# Fitting a nanobody to a secondary thiamine-phosphate synthase enzyme

The starting design is a 124-residue nanobody modelled with all three of its CDR loops against a bacterial secondary thiamine-phosphate synthase enzyme. Every structure and outcome here is computed, and none has been measured in an experiment.

Target sequence: MEIKVKTTKHDEILDITDKIAELIKNEETEEGMCFVFVKHTTCAVTTSEYTNDVKQDFLDFLRKITPQINFRHDQKHSPDHLLSSLIGPSLSIPIKDGALDLGTWQRVFLVELSGPKERTISVTIIDE

Starting nanobody: QVQLQESGGGLVQAGGSLRLSCATSTHISDLTIVAWFRQAPGKEREFVAVLIVALRKADYANSVKNRFTISRDNAKNTVYLQMNSLKPEDTAVYYCAAALEFPSFDRPEEWDNWGQGTQVTVSS

In silico complex, binder last:
Amino acid sequence: MEIKVKTTKHDEILDITDKIAELIKNEETEEGMCFVFVKHTTCAVTTSEYTNDVKQDFLDFLRKITPQINFRHDQKHSPDHLLSSLIGPSLSIPIKDGALDLGTWQRVFLVELSGPKERTISVTIIDE
Amino acid sequence: QVQLQESGGGLVQAGGSLRLSCATSTHISDLTIVAWFRQAPGKEREFVAVLIVALRKADYANSVKNRFTISRDNAKNTVYLQMNSLKPEDTAVYYCAAALEFPSFDRPEEWDNWGQGTQVTVSS
Repeated sequence: MEIKVKTTKHDEILDITDKIAELIKNEETEEGMCFVFVKHTTCAVTTSEYTNDVKQDFLDFLRKITPQINFRHDQKHSPDHLLSSLIGPSLSIPIKDGALDLGTWQRVFLVELSGPKERTISVTIIDE
Repeated sequence: QVQLQESGGGLVQAGGSLRLSCATSTHISDLTIVAWFRQAPGKEREFVAVLIVALRKADYANSVKNRFTISRDNAKNTVYLQMNSLKPEDTAVYYCAAALEFPSFDRPEEWDNWGQGTQVTVSS
């Protein structure tokens, strides 16, 4: 299964939790695993608390930890690829009682690092 | 915009029970999150309970855990707060809040959709 989202900024965080939850509801999976995979090299997925402050702090932090070095690939775009790789392209989330087994305030973030673009997210659900 | 209306408040003796209702103008399955907050006289509004709709998950402030239960009735577009073993310190105006996009639980100002509140008074 796939989710397509459009990002509107170069750096942006989108909450994709409810889009994934809808797929689980439609599959009627009660117990199992949900695998999320981003088919791109300049965006990533992770989980965090979803607030405007956390989103902005996250993006600012990412750009602050990017060292000022001479990148061999592309000075402008190498940080986007490397940050995406550091965060990672995938998540594994348990399914319990027909829902994603996340913490109360835990959301699934799509982290855009080279937008605006249309991004494809693969969602694989495995029944237990 | 989601419109919310609380009901079910009142006067109750300590140790008693009360059930609050929050009627919503939309289907609950269209909401991301529904919560109860409360505000005692002279105090800041504080978190009480939350329902994360898509996760089918409820959570509670430590002060009310095991005494209060949040639930929903999708057919009636209503969220409930069952309050058991009430204490005088539970006396407050109780507010229902809801959102279509996920807000911060610890920042009442990030919640745009509030009911008008219902008074709960617990006598000794």

Numbering runs sequentially along each chain, not by an antibody scheme. In CDR1, Thr32 hydrogen-bonds to target Asp18. CDR2 lies along the target loop from Asp97 to Thr104. Target Trp105 is surrounded by binder Ile33, Phe47, Val50, Phe102 and Phe105, while binder Arg107 in CDR3 forms a salt bridge with target Asp53. Each trial mutates the best design so far, the incumbent, and is compared with it.

## Across CDR2 and CDR3

Trial 1. Is the K57N+F102W+S104R variant likely to gain or lose affinity?

Prediction: Likely to lose a great deal. In the incumbent, Lys57 rests on target Gly103 and Thr104, Phe102 on target Tyr50, Trp105 and Arg107, and Ser104 on target Thr51. The variant cannot be placed reliably. Larger CDR3 side chains may crowd the site, but no single mutation can be blamed.

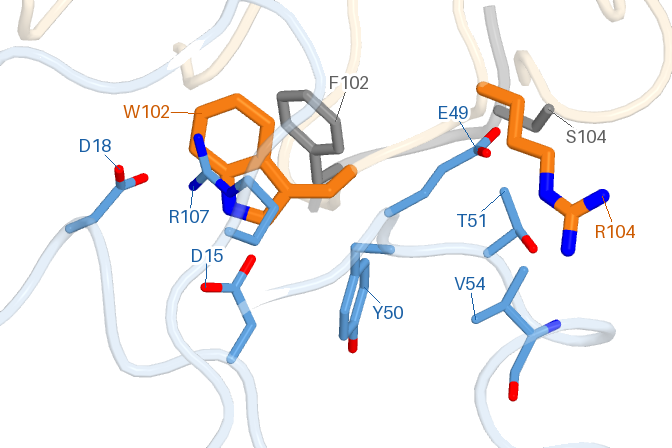
F102W+S104R overlaid on the incumbent's pose near target Tyr50, Thr51 and Arg107, with old side chains gray, new ones orange and target residues blue. Throughout, dashed lines are the polar contacts of just the one model drawn; the text counts only contacts that most of the models share.

Trial 2. Is A54K+F102G+F105L expected to be a stronger binder?

Prediction: No, a far weaker one. Binder Ala54 only grazes the target, but both phenylalanines lie against target Trp105. Removing their rings plausibly costs important packing, although the variant has no dependable pose and the new lysine may also contribute.

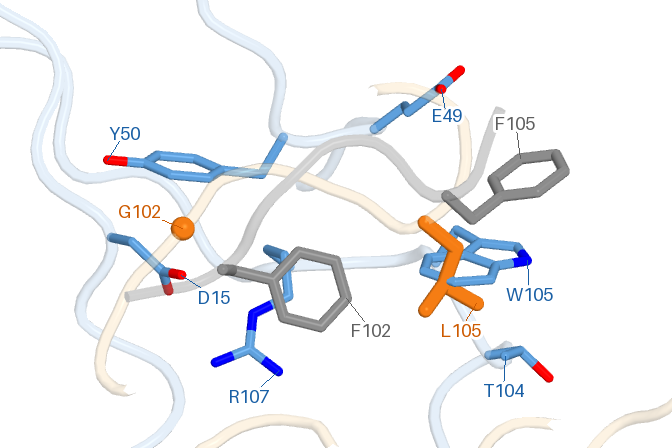
F102G+F105L overlaid on the incumbent's pose near target Tyr50, Trp105 and Arg107.

Trial 3. Does A54P+K57R+F102Y leave predicted binding intact?

Prediction: No, it severely impairs it. Arginine keeps binder Lys57's charge and tyrosine keeps binder Phe102's ring, yet no convincing bound arrangement emerges. Proline could distort CDR2, or either larger side chain could fit poorly.

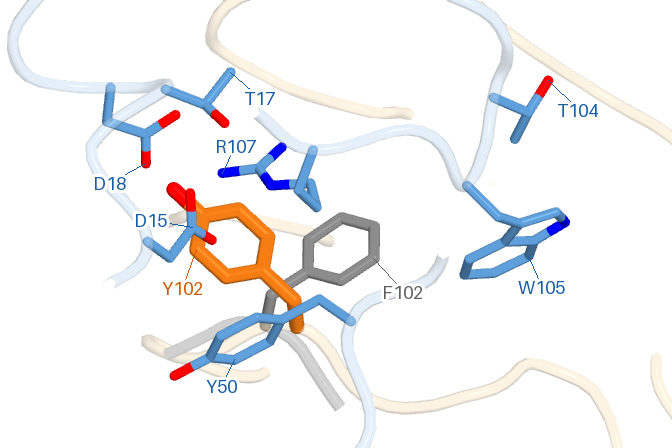
F102Y overlaid on the incumbent's pose near target Asp15, Tyr50, Trp105 and Arg107.

## CDR3 beside target Thr51

Trial 4. Is S104K likely to raise or lower affinity?

Prediction: Likely to lower it. Lysine keeps serine's contact with target Thr51 and adds a salt bridge to target Glu49. Elsewhere, however, binder Ile33 leaves target Trp105, and binder Asp59 loses its hydrogen bond to target Thr104. The new charge pair may not repay that rearrangement.

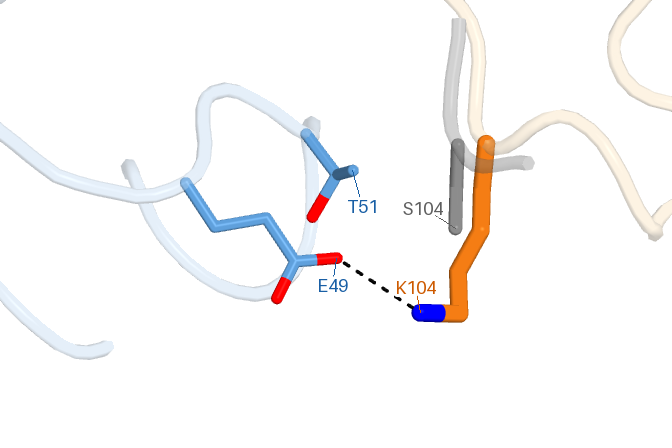
S104K beside target Glu49 and Thr51.

## CDR2 along the target loop

Trial 5. Is R56S predicted to bind more strongly?

Prediction: No, much more weakly. Binder Arg56 hydrogen-bonds to the backbone of target Asp97 and leans on target Ala99. Serine is probably too short to do the same, and the variant finds no reliable position.

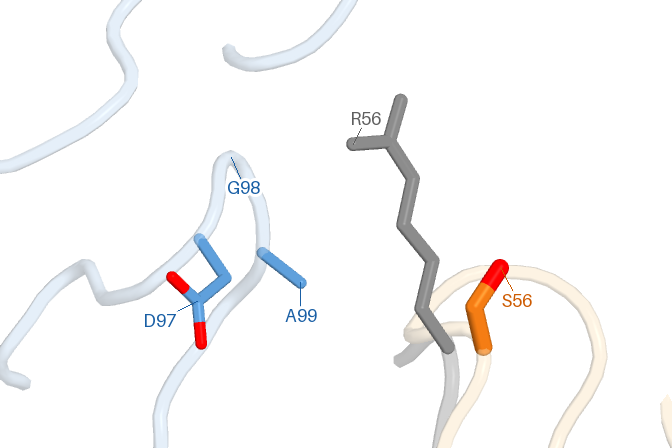
R56S overlaid on the incumbent's pose near target Asp97, Gly98 and Ala99.

Trial 6. Does K57Q preserve modelled binding?

Prediction: No, it greatly weakens it. Binder Lys57 lies across target Gly103 and Thor104. Glutamine is shorter and uncharged, and either difference could matter, but the variant's placement is too uncertain to tell.

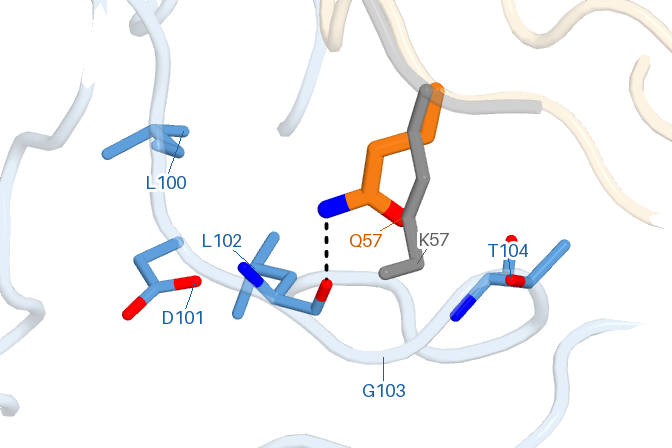
K57Q beside target Leu102, Gly103 and Thr104.

## Around target Thr104 and Trp105

Trial 7. Is the P103F variant likely to gain or lose affinity?

Prediction: Likely to gain, and it becomes the incumbent. Proline only brushes target Tyr50, and phenylalanine only brushes target Tyr50 and Trp105. The larger changes are elsewhere: binder Arg56 now meets target Gly98, binder Phe105 meets target Thr104, and binder Asp106 meets target Trp105. Meanwhile binder Ile33 and Val50 leave that tryptophan, and binder Asp59 loses its hydrogen bond. Replacing a rigid proline may let CDR3 settle more favorably.

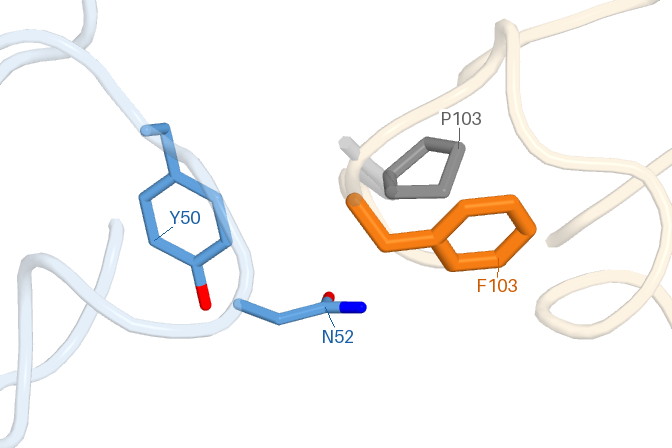
P103F near target Tyr50 and Asn52.

Trial 8. Is the F102I variant expected to be a stronger binder?

Prediction: No, a far weaker one. With isoleucine, the nanobody has no trustworthy pose. This trial isolates binder Phe102, suggesting that a branched hydrophobic side chain cannot replace its flat ring against target Trp105 and Arg107.

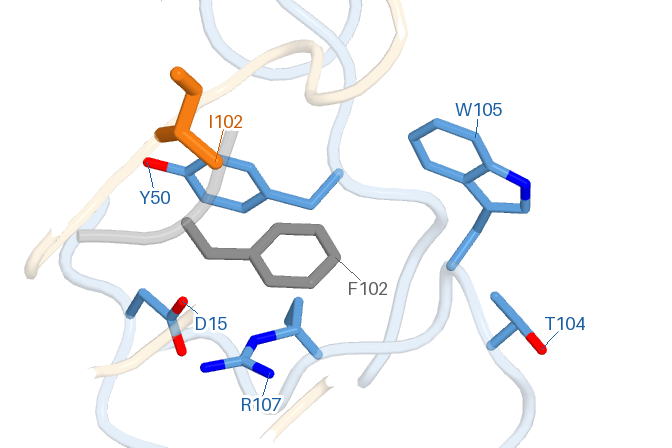
F102I overlaid on the incumbent's pose near target Tyr50, Trp105 and Arg107.

Trial 9. Does I52H leave predicted binding intact?

Prediction: No, it impairs it. Binder Ile52 sits against target Thr104, which histidine hardly reaches. Binder Lys57 and Asp59 gain hydrogen bonds to the target's Leu102 backbone and Thr104, respectively, but Lys57 loses its packing and binder Arg56 leaves target Ala99. Close nonpolar contact seems worth more here than the added polar bonds.

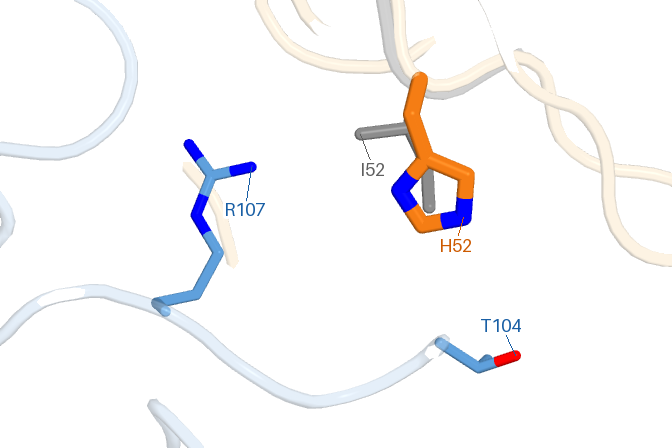
I52H near target Thr104 and Arg107.

Trial 10. With P103F in place, is S104K likely to raise or lower affinity?

Prediction: Likely neither; affinity probably holds, and the incumbent stays. Lysine rests on target Thr51 and Trp105, which serine only skims, while binder Lys57 loses touch with target Gly103. The same mutation is unfavorable in trial 4, so its effect appears to depend on the surrounding loop.

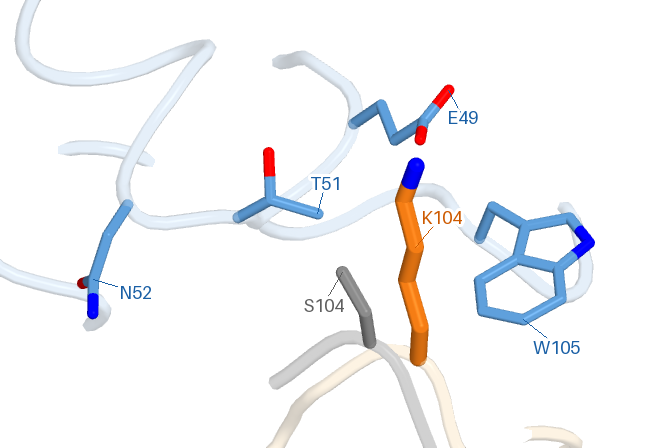
S104K near target Thr51 and Trp105.

## CDR1 and the other loops

Trial 11. Is S29D+D59N+S104K predicted to bind more strongly?

Prediction: Yes, and all three mutations pass into the incumbent. Binder Asp29 turns serine's faint contact with target Lys25 into a salt bridge, and binder Lys104 now pairs with target Asp53. Binder Asn59 lies on target Thr104 as aspartate does, while binder Lys57 again leaves target Gly103. Complementary charges may explain the gain, but S104K alone is neutral and neither other mutation is isolated.

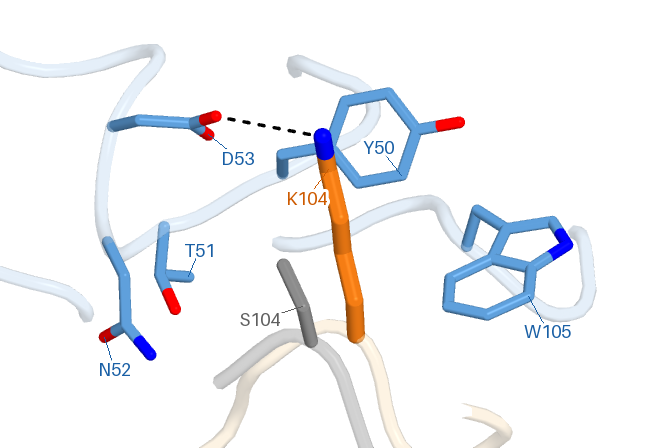
S104K near target Thr51, Asp53 and Trp105.

Trial 12. Does R56K+F102L+K104W preserve modelled binding?

Prediction: No, it badly impairs it. Binder Lys56 keeps arginine's packing but lacks its hydrogen bond to target Asp97. Binder Trp104 trades the salt bridge for contact with target Thr51 and Trp105, and binder Asp106 leaves that target tryptophan. Binder Leu102 touches target Tyr50, Trp105 and Arg107, though without a ring. The lost polar bonds and the lost ring could each contribute.

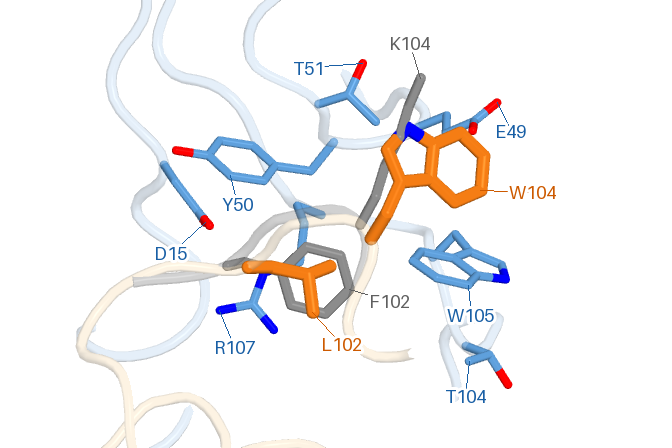
F102L+K104W near target Tyr50, Thr51, Trp105 and Arg107.

Trial 13. Is the D29E+R56G+E101Y variant likely to gain or lose affinity?

Prediction: Likely to lose heavily. Binder Glu29 does not keep the salt bridge to target Lys25, and Gly56 gives up arginine's hold on target Asp97 through Ala99. Binder position 101 makes no lasting contact either way. Binder Thr32 also loses its hydrogen bond and Lys57 its contact with target Thr104, suggesting a disturbance that spreads.

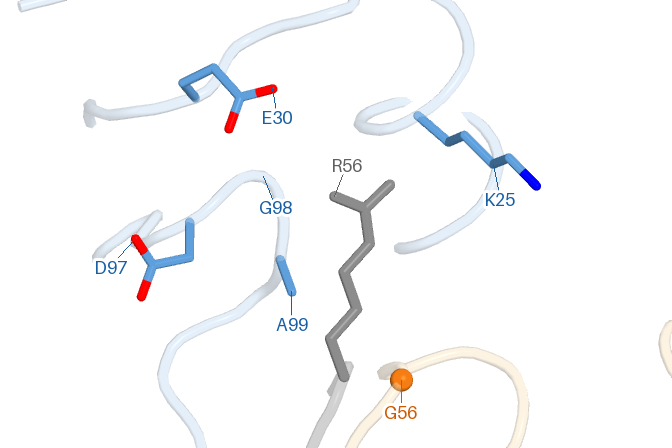
R56G near target Asp97, Gly98 and Ala99.

Trial 14. Is T32K expected to be a stronger binder?

Prediction: No, a much weaker one. Lysine replaces threonine's hydrogen bond to target Asp18 with packing and a salt bridge, but it also brings positive charge close to target Arg107. Repulsion or extra bulk probably outweighs the new pairing.

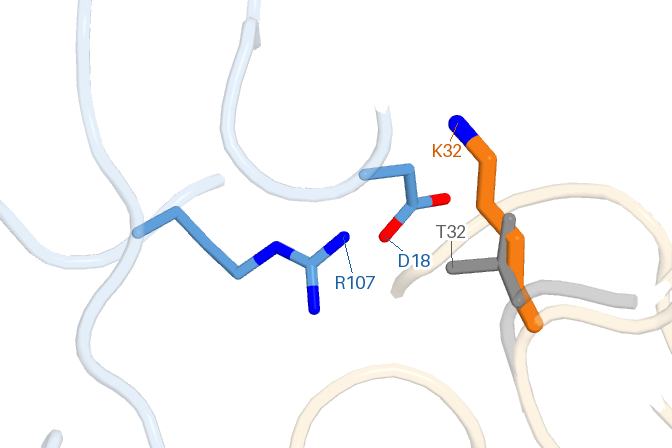
T32K near target Asp18 and Arg107.

## Hydrophobic side chains of CDR2 and CDR3

Trial 15. Does L55G leave predicted binding intact?

Prediction: No, it sharply reduces it. Binder Leu55 nestles against target Leu100 and Leu102, whereas glycine merely grazes target Ala99 and Leu100. Binder Arg56 also slips off target Gly98. Lost hydrophobic contact is the likely cause, perhaps along with a looser backbone.

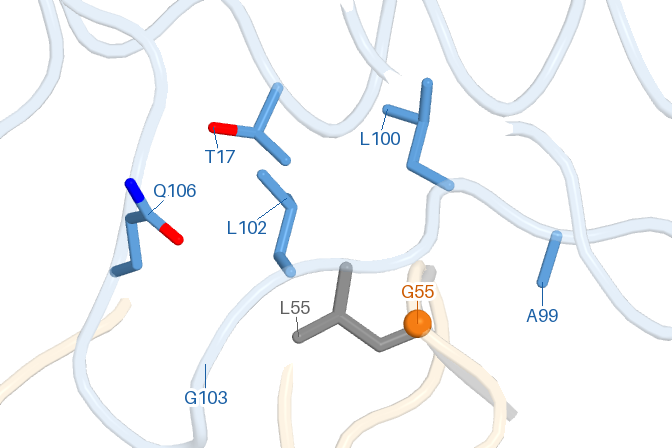
L55G near target Ala99, Leu100 and Leu102.

Trial 16. Is I52L+F102A+F105Y likely to raise or lower affinity?

Prediction: Likely to lower it greatly. The original side chains together cover target Thr104, Trp105 and Arg107, and the variant has no well-defined placement. Losing binder Phe102's ring would fit trial 8, but the mutations' effects cannot be separated.

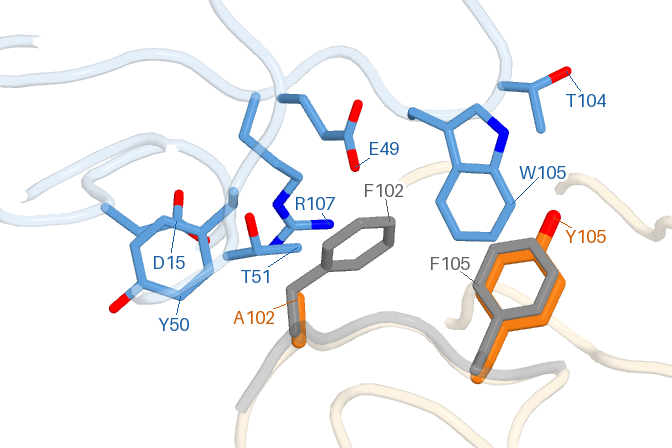
F102A+F105Y overlaid on the incumbent's pose near target Thr104, Trp105 and Arg107.

## The whole interface

The best design comes from trial 11 and carries S29D+D59N+P103F+S104K. It is predicted to bind far better than the start, with a confidently modelled interface.

Final nanobody: QVQLQESGGGLVQAGGSLRLSCATSTHIDDLTIVAWFRQAPGKEREFVAVLIVALRKANYANSVKNRFTISRDNAKNTVYLQMNSLKPEDTAVYYCAAALEFFKFDRPEEWDNWGQGTQVTVSS

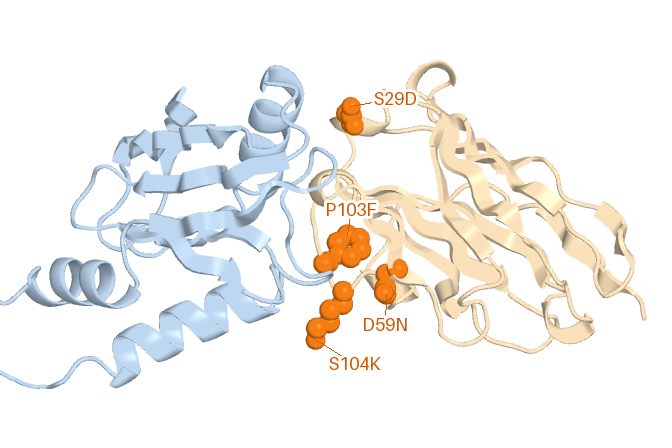
The final complex, with the target pale blue, the binder pale orange and side chains that differ from the start as orange spheres.

The predictions favor a binder that follows the target loop from Asp97 to Trp105 closely. In CDR2, that means hydrophobic Ile52 and Leu55, Arg56 reaching the target backbone, and Lys57 lying on target Thr104. In CDR3, it means Phe102 against target Trp105 and Arg107, and phenylalanine rather than proline at position 103. Binder Phe105 adds aromatic packing, though it is never changed alone.

Around this core, the predictions favor small, polar Thr32 facing target Asp18. They also favor the combination of binder Asp29, Asn59 and Lys104, whose charged members pair with target Lys25 and Asp53. They disfavor shortening CDR2's contacting side chains, replacing binder Phe102, and adding a salt bridge that sits beside a like charge or comes at too great a cost to existing contacts.